Substitutions in a minibinder against a TIGR03618 family oxidoreductase

The target was a TIGR03618 family F420-dependent PPOX class oxidoreductase from Actinomycetota, represented by this sequence: MLDEIVLKLARGPNFASLATMMPNGEMQVHMMWVDADDDHVLINTEIHRPKYQNLMRDGRATVMIPERGNPWHFVEIRGEVAGTVTGPEARSHIDALAHKYLGMDSYPNPITTERVIVKIAPRRVVMFPPS

The starting design was a minibinder of 77 residues: GVAELTELTMILFPDQDDLKDAIDRGARTGDPAARPFFERARREGLSNPFTFAAALERDPAGLAHILRYARRRFSKR

Computed backbone of the complex, before any changes:
């Protein structure tokens, strides 16, 4: 079960930064849409993309989620890939994200290969604020 | 300004790879008036929302295209 603040920030309309490990040992960081289920931080990408390939090769992932408009309220999730989902569930998930971020019933842009949900299980959570 | 265009870009596109795909489409089959902007963005690798937004601010045809794209996404049916 994720901490309540992680659920709140990941399910809200906030933008995440995702760090993954490249083949040469450097880290790649991308800004992206984010979500969560009760146990995992969720990202949705396509199977041909470098971030997916990085995560399949080296499952360590760090996600930072600042509250939109309030960068002093944030979580950092240090985690690891716990699973992936393709097919109809992954398509439904990108549609749900399109609703959250765009207000649309379905994701409007072309899909080149296949959407995939990557589930990231937290190993450590760092949060701010102090009260 | 650039800050507002950066946020719009992050709202419109799920991640930098989705932005890259949109740039590739715009360069290939897009609005003829905006195609030079997308060809430049592809050539220069401007798939980061900050760099894309900065280039967009300085290119009226590209900006008009993105604003129309955004309007179609946010308009009522």
């Amino acid at each position: 079960m994720l901490d309540e603040i992680v659920l709140k920030l990941a399910r809200g309309p906030n933008f995440a930064s995702l760090a993954t490990m490249m083949p040469n040992g450097e880290m790649q960081v991308h800004m992206m849409w984010v979500d969560a289920d009760d146990d995992h931080v969720l990202i949705n990408t396509e199977i041909h993309r470098p971030k997916y390939q990085n995560l399949m090769r080296d499952g360590r992932a760090t996600v930072m989620i600042p509250e939109r408009g309030n960068p002093w309220h944030f979580v950092e999730i240090r985690g690891e890939v716990a699973g992936t989902v393709t097919g109809p569930e992954a398509r439904s998930h990108i549609d749900a994200l399109a609703h959250k971020y765009l207000g649309m019933d379905s994701y409007p842009n072309p899909i080149t290969t296949e959407r995939v949900i990557v589930k990231i299980a937290p190993r450590r959570v760092v949060m701010f604020p102090p009260s | 300004g650039v800050a507002e265009l950066t946020e719009l870009t992050m709202i419109l596109f799920p991640d930098q790879d989705d932005l890259k795909d949109a740039i590739d489409r715009g360069a290939r089959t897009g609005d003829p008036a905006a195609r030079p902007f997308f060809e430049r963005a592809r050539r220069e690798g401007l798939s980061n929302p900050f760099t894309f937004a900065a280039a967009l601010e300085r290119d009226p045809a590209g900006l008009a295209h993105i604003l129309r794209y955004a309007r179609r996404r946010f308009s009522k049916r």

The site on the target combined a largely basic patch (Arg49, Lys51 and Arg115, with the acidic Glu46) and nonpolar surfaces around Phe15, Met31, Leu102 and Met104. The binder's helix 1 lay against target Phe15, Met31 and Arg68, and the following loop ran along target Trp33. Binder Asp15, Asp17, Asp18 and Asp21, in that loop and helix 2, faced the basic patch, while helix 5 met the target between Leu102 and Asn109.

All structures and binding effects described here were computed, not measured. Each variant was made from, and compared with, the best design up to that point, called the parent sequence.

1. Q16E+D21G+R25E was expected to be a weaker binder than the starting design. In the binder's helix 2, Gln16 had rested against target His30, Asp21 had formed a salt bridge with target Arg49, and Arg25 had lain on target Pro110. The variant could not be placed reliably on the target. Loss of the salt bridge, a helix-loosening glycine or the reversed charge at position 25 could each have contributed.

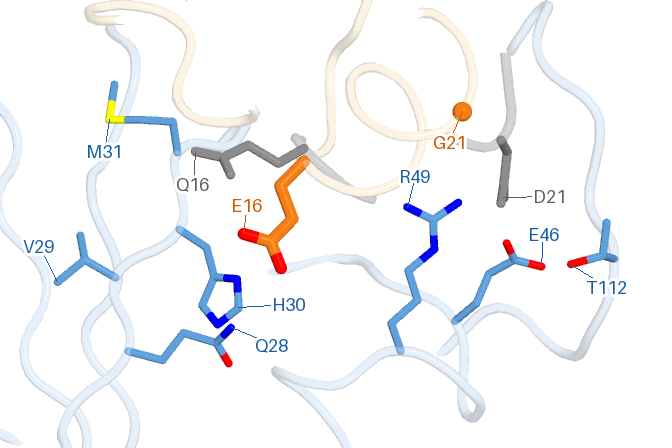
Q16E and D21G near target His30, Met31, Glu46 and Arg49, with old side chains in gray, new ones in orange and target residues in blue. In every panel, a dashed line is a polar contact in that particular model; a bond that most other predictions lack is treated as absent in the text.

2. F13V+D15K+D17N gave what was expected to be a much weaker binder. Binder Phe13 had only grazed the target, but Asp15 had paired with target Arg49 and Lys51, and Asp17 with Lys51. No dependable arrangement emerged for the variant. Removing these acids and bringing a lysine to a basic patch was a plausible cause, although the substitutions were not tested separately.

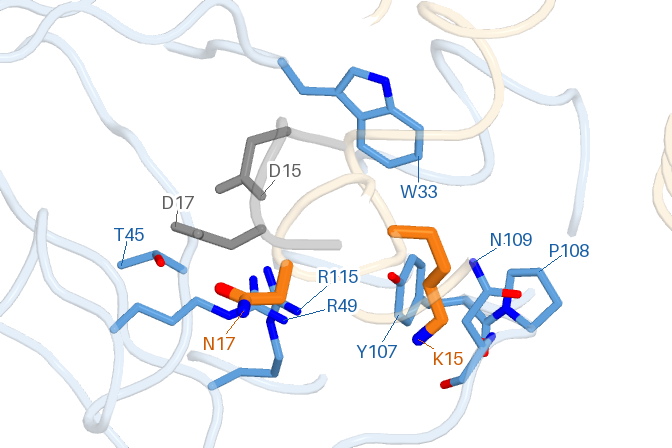
D15K and D17N, with the variant laid onto the earlier design's pose, near target Trp33, Arg49, Tyr107 and Arg115.

3. With R73I, the design was expected to be a much stronger binder, and it became the parent sequence. Arg73, in the binder's helix 5, had lain against target Met104 and Pro108 and hydrogen-bonded to Asn109. Isoleucine gave up that bond, kept the packing and also reached target Leu102. A compact hydrophobic side chain apparently suited this nonpolar surface better than a long, charged one.

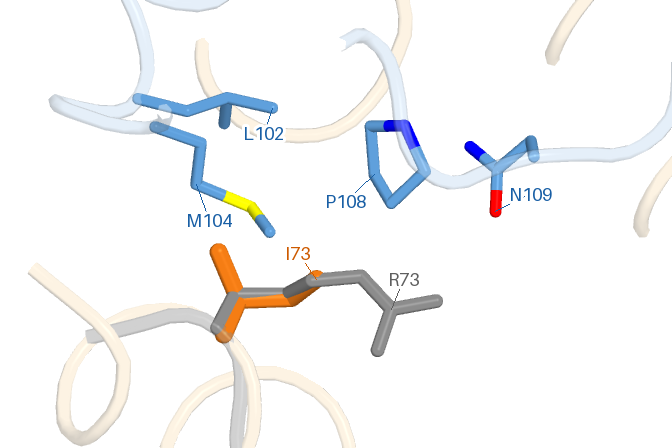
R73I beside target Leu102, Met104, Pro108 and Asn109.

4. D17P was expected to make a much weaker binder. Binder Asp17 had leaned on target Arg49 and formed a salt bridge with Lys51, and the variant's position on the target was uncertain. Proline has neither a charge nor a backbone amide hydrogen, so the cost may have come from the lost pairing, a distortion early in helix 2, or both.

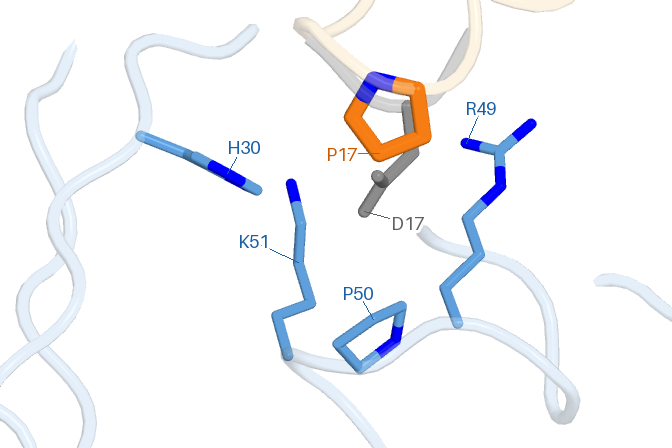
D17P near target His30, Arg49, Pro50 and Lys51.

5. For D15K+D21L+F74R, the expectation was a much weaker binder. Binder Asp15 had formed salt bridges with target Arg49 and Lys51, and Asp21 with Arg49, whereas Phe74 had only skimmed target Leu102. Modelling yielded no trustworthy complex. As in variant 2, a lysine replaced an acid facing positive charges, which suggested repulsion without isolating it as the cause.

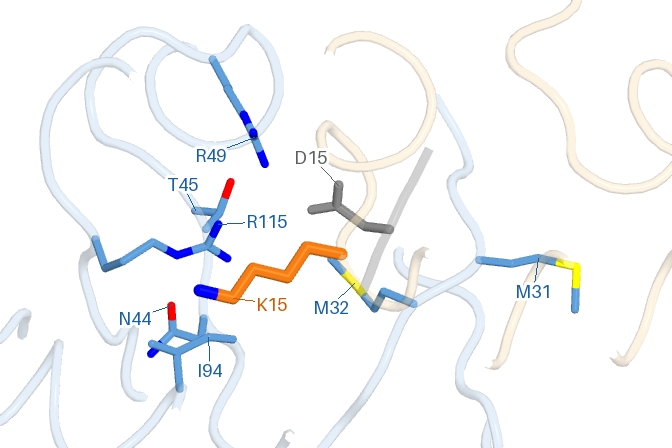
D15K, with the variant laid onto the earlier design's pose, near target Met31, Met32, Arg49 and Arg115.

6. R77N left the expected binding about the same and was not carried forward. The binder's terminal arginine had hydrogen-bonded to the backbone of target Leu102 and touched Leu102 and Gly103. Asparagine kept the bond and the Gly103 contact, while binder Phe74 settled against Leu102. The positive side chain seemed dispensable.

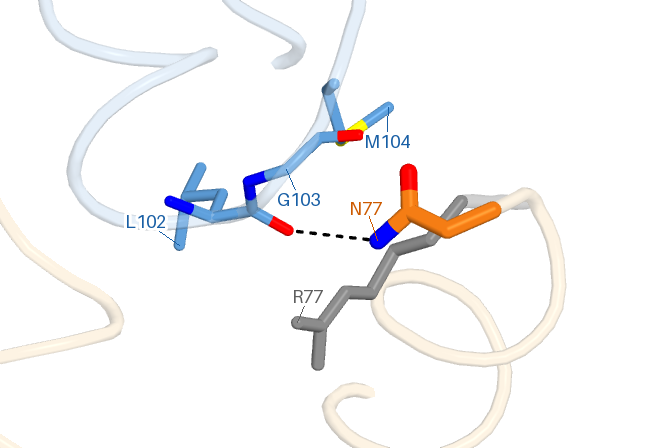
R77N beside target Leu102, Gly103 and Met104.

7. The F74L variant was expected to be a weaker binder. Both phenylalanine and leucine made only marginal contact with target Leu102, so the local contacts did not explain the result. Elsewhere, a backbone hydrogen bond between binder Ile11 and target Trp33 disappeared, perhaps reflecting a shift in how the binder sat.

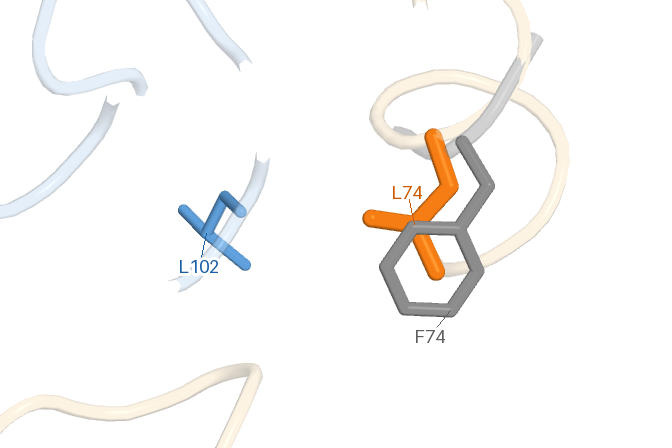
F74L beside target Leu102.

8. A much weaker binder was expected from I11Y+D18N+F50L. Binder Tyr11 retained isoleucine's packing against target Phe15 and Arg68, reached Tyr101 and hydrogen-bonded to Arg68, but lost the backbone bond to Trp33. Binder Asn18 kept a hydrogen bond to target Tyr107 and added one to Asn109, while forfeiting the salt bridges to Arg49 and Arg115. Leu50, in the binder's helix 4, lost phenylalanine's contact with target Met31. The losses appeared to outweigh the new contacts, though no single substitution could be blamed.

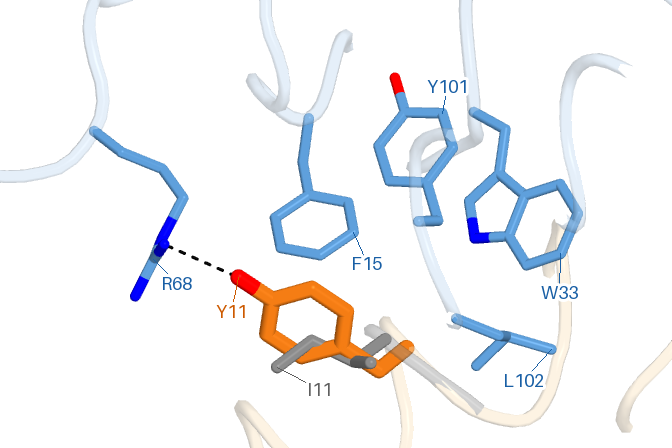
I11Y among target Phe15, Trp33, Arg68, Tyr101 and Leu102.

9. R77T was expected to bind about as well as the parent sequence, which was retained. Threonine lost arginine's hydrogen bond and packing with target Leu102 and lay against Gly103 and Met104. Together with variant 6, this suggested that the binder's last residue could trade contacts at little cost.

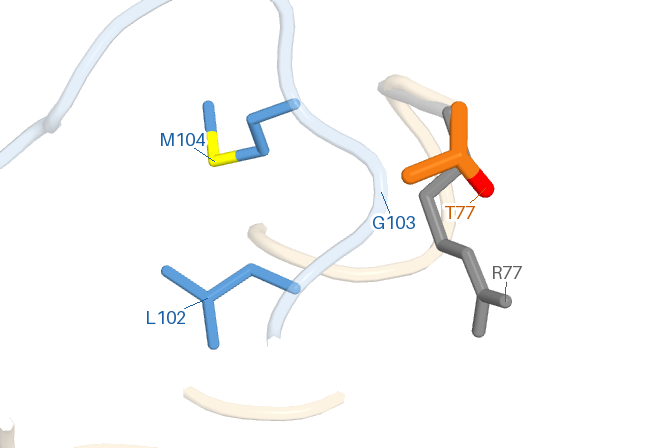
R77T beside target Leu102, Gly103 and Met104.

10. E7Q+D15L+K76A was expected to be a much weaker binder. The substitutions removed the charges that had paired binder Glu7 with target Arg68 and binder Asp15 with target Arg49 and Lys51, along with the lysine that had rested on target Met104. No reliable binding mode was found. Every variant lacking Asp15 fared badly, which pointed to that acid, although each carried other substitutions too.

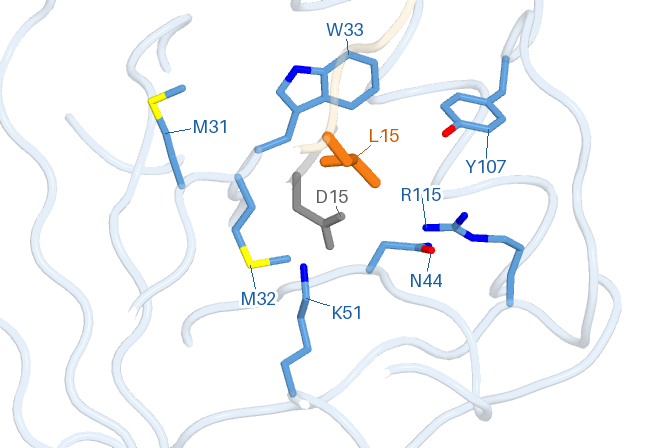
D15L near target Met32, Trp33, Lys51 and Arg115.

11. M10L made no appreciable difference to expected binding and was not kept. Like methionine, leucine in helix 1 covered target Phe15 and Met31 and preserved the backbone hydrogen bond to Trp33. Either hydrophobic side chain seemed adequate for this surface.

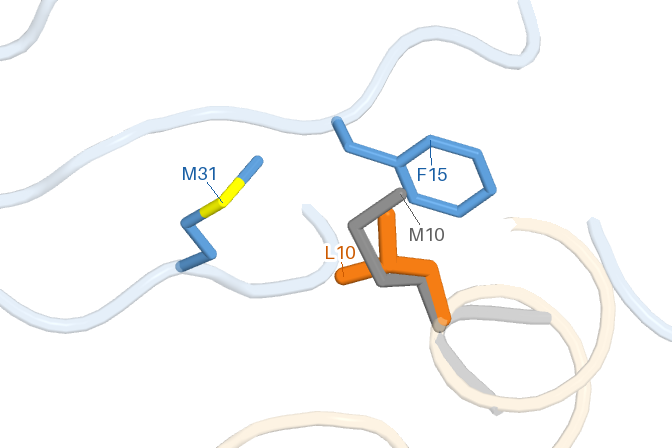
M10L beside target Phe15 and Met31.

12. With P14S, the expected binder was neither stronger nor weaker, and proline stayed. Serine in this binder loop maintained the backbone-to-backbone hydrogen bond with target Trp33 and the packing against Trp33 and Tyr107. It lost contact with target Ile94 but hydrogen-bonded to Tyr107. Nearby changes may have balanced out: binder Asp18, for example, lost its salt bridge to target Arg115 and gained a hydrogen bond to Asn109.

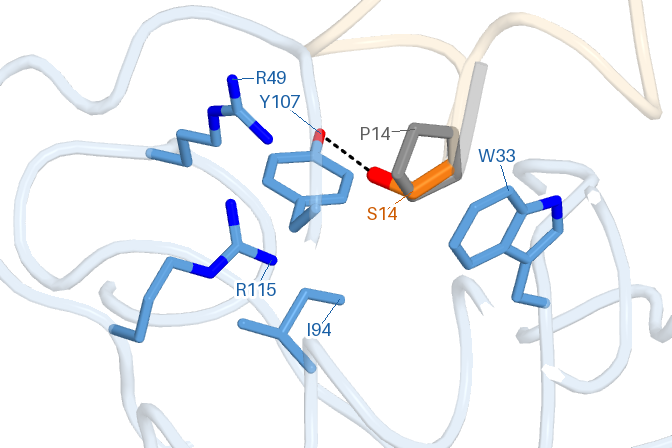
P14S near target Trp33, Ile94, Tyr107 and Arg115.

13. P14T was expected to be a comparable binder, leaving the parent sequence unchanged. Threonine also lost target Ile94 while holding the backbone bond to Trp33 and the packing against Trp33 and Tyr107. Among other shifts, binder Asp15 lost its salt bridge to target Arg49, and binder Asp17 gained contacts with target Pro50 and Lys51. The backbone pairing, shared by proline, serine and threonine, probably mattered more than the ring.

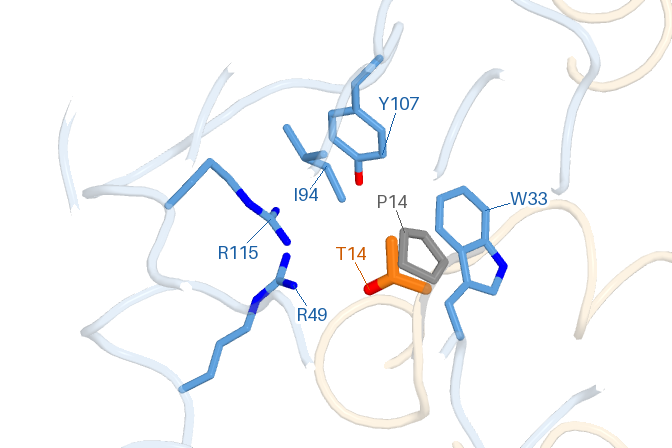
P14T near target Trp33, Arg49, Ile94 and Tyr107.

14. K76R was expected to bind much like the parent sequence and was not adopted. Lysine in helix 5 had rested on target Met104, which arginine only brushed. The charge was conserved, and the diminished contact seemed to contribute little.

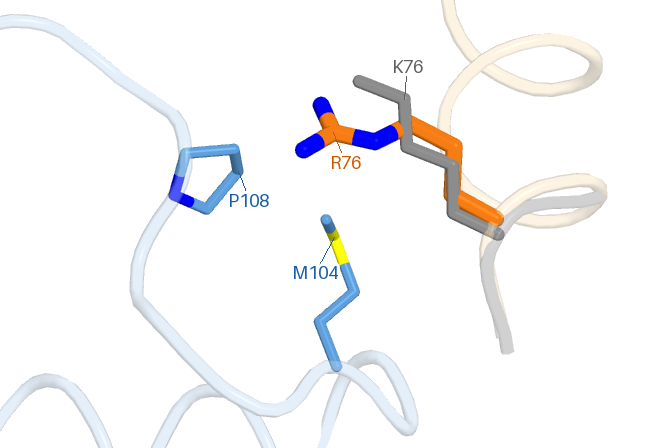
K76R beside target Met104 and Pro108.

15. R25M produced what was expected to be a weaker binder. Arg25 in helix 2 had lain against target Pro110, whereas methionine scarcely reached it. Greater hydrophobicity was no guarantee of better packing, and arginine's length or charge may have been what helped here.

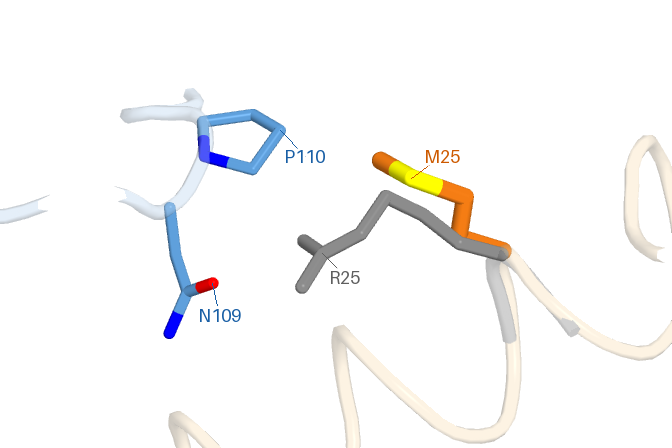
R25M near target Asn109 and Pro110.

16. Q16P was expected to be a stronger binder and joined R73I in the parent sequence. Proline kept glutamine's contact with target His30 but lost its hydrogen bond to the backbone of Met31, so contacts alone did not explain the gain. Position 16 began the binder's helix 2, where proline often fits well, and it may have steadied the neighboring acids. Proline at position 17, by contrast, had replaced one of those acids.

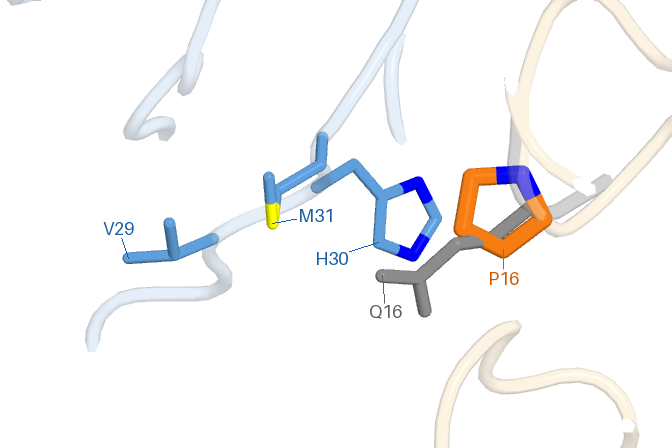
Q16P beside target Val29, His30 and Met31.

17. From I11L+D18E+G30A, a stronger binder was expected, and all three substitutions were carried forward. Binder Leu11 nestled against target Phe15 and Tyr101, replacing isoleucine's contacts with Arg68 and Trp33. Binder Glu18 kept aspartate's salt bridges to target Arg49 and Arg115 and its hydrogen bond to Tyr107, and remained near the like-charged Glu46. Binder position 30 had no lasting target contact before or after. Elsewhere, binder Leu12 gained a backbone hydrogen bond to target Asn109 and binder Phe74 packed against target Leu102, while binder Asp15 lost its pairing with target Arg49. Better nonpolar fit, glutamate's reach or a stiffer loop could each have helped.

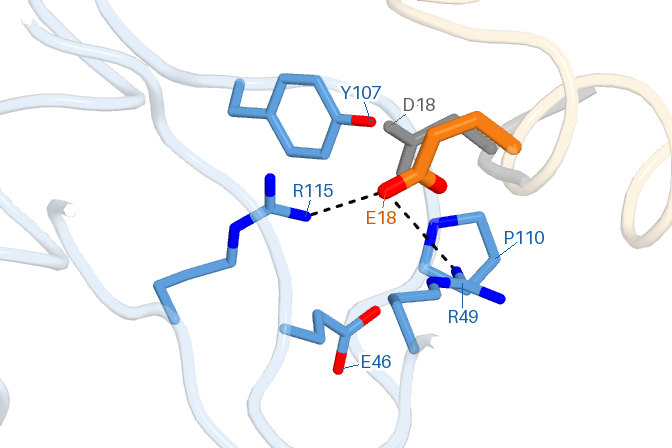
D18E among target Glu46, Arg49, Tyr107, Pro110 and Arg115.

18. The R25H variant was expected to be a weaker binder. Arginine's packing against target Pro110 disappeared, and histidine found no persistent contact in its place. As with methionine, a shorter and largely uncharged side chain seemed a poor replacement.

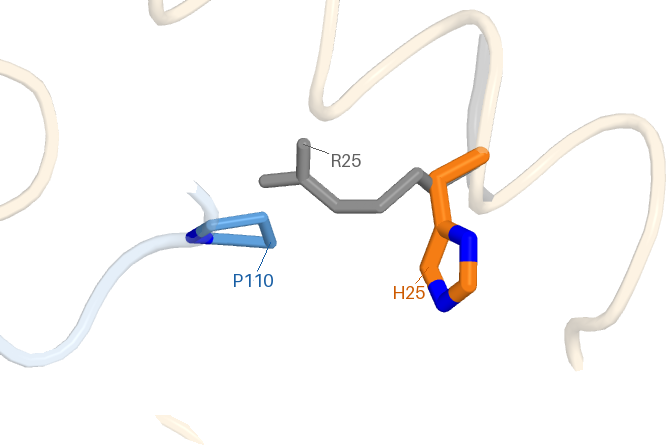
R25H near target Pro110.

19. L12H was expected to yield a much weaker binder. Leu12 in helix 1 had made a backbone hydrogen bond to target Asn109. Histidine instead lay against target Leu102, and binder Phe74 lost its own contact with that residue. The polar ring may have disturbed how helices 1 and 5 met the target together.

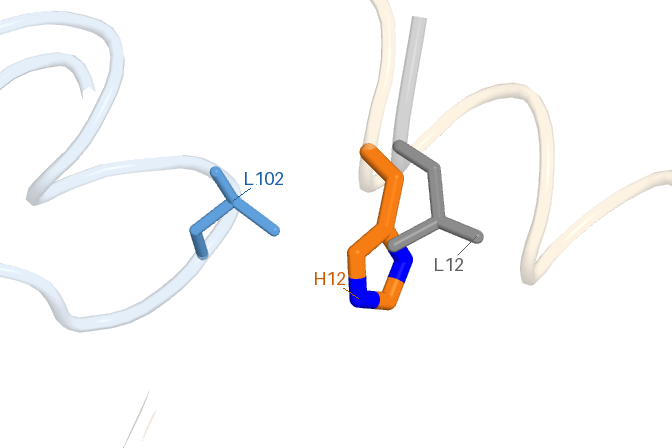
L12H beside target Leu102.

The best design was variant 17, which carried I11L+Q16P+D18E+G30A+R73I and was expected to be a much stronger binder than the starting design. Its interface was modelled with confidence, and its sequence was: GVAELTELTMLLFPDPDELKDAIDRGARTADPAARPFFERARREGLSNPFTFAAALERDPAGLAHILRYARRIFSKR

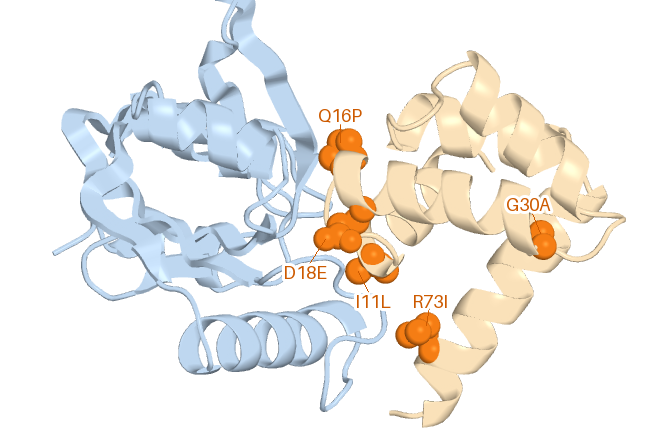
The whole final complex, with the target in pale blue, the binder in pale orange and the side chains that differ from the start as orange spheres.

Against this target, the predictions favored acidic binder residues at positions 15, 17, 18 and 21, facing target Arg49, Lys51 and Arg115. Around them, they favored hydrophobic side chains: methionine or leucine at position 10 against target Phe15 and Met31, phenylalanine at 74, and above all isoleucine at 73 against target Leu102, Met104 and Pro108. Proline was preferred at binder position 16, arginine at 25 and leucine at 12, while Leu11, Glu18 and Ala30 were supported only as a group. Binder position 14 accepted small residues that preserved the backbone pairing with target Trp33, and positions 76 and 77 tolerated the replacements tried.

The predictions disfavored removing or reversing the charges that faced the basic patch, although most of that evidence came from combined substitutions. They also argued against proline at binder position 17, histidine at 12, leucine at 74 and the shorter side chains tried at 25.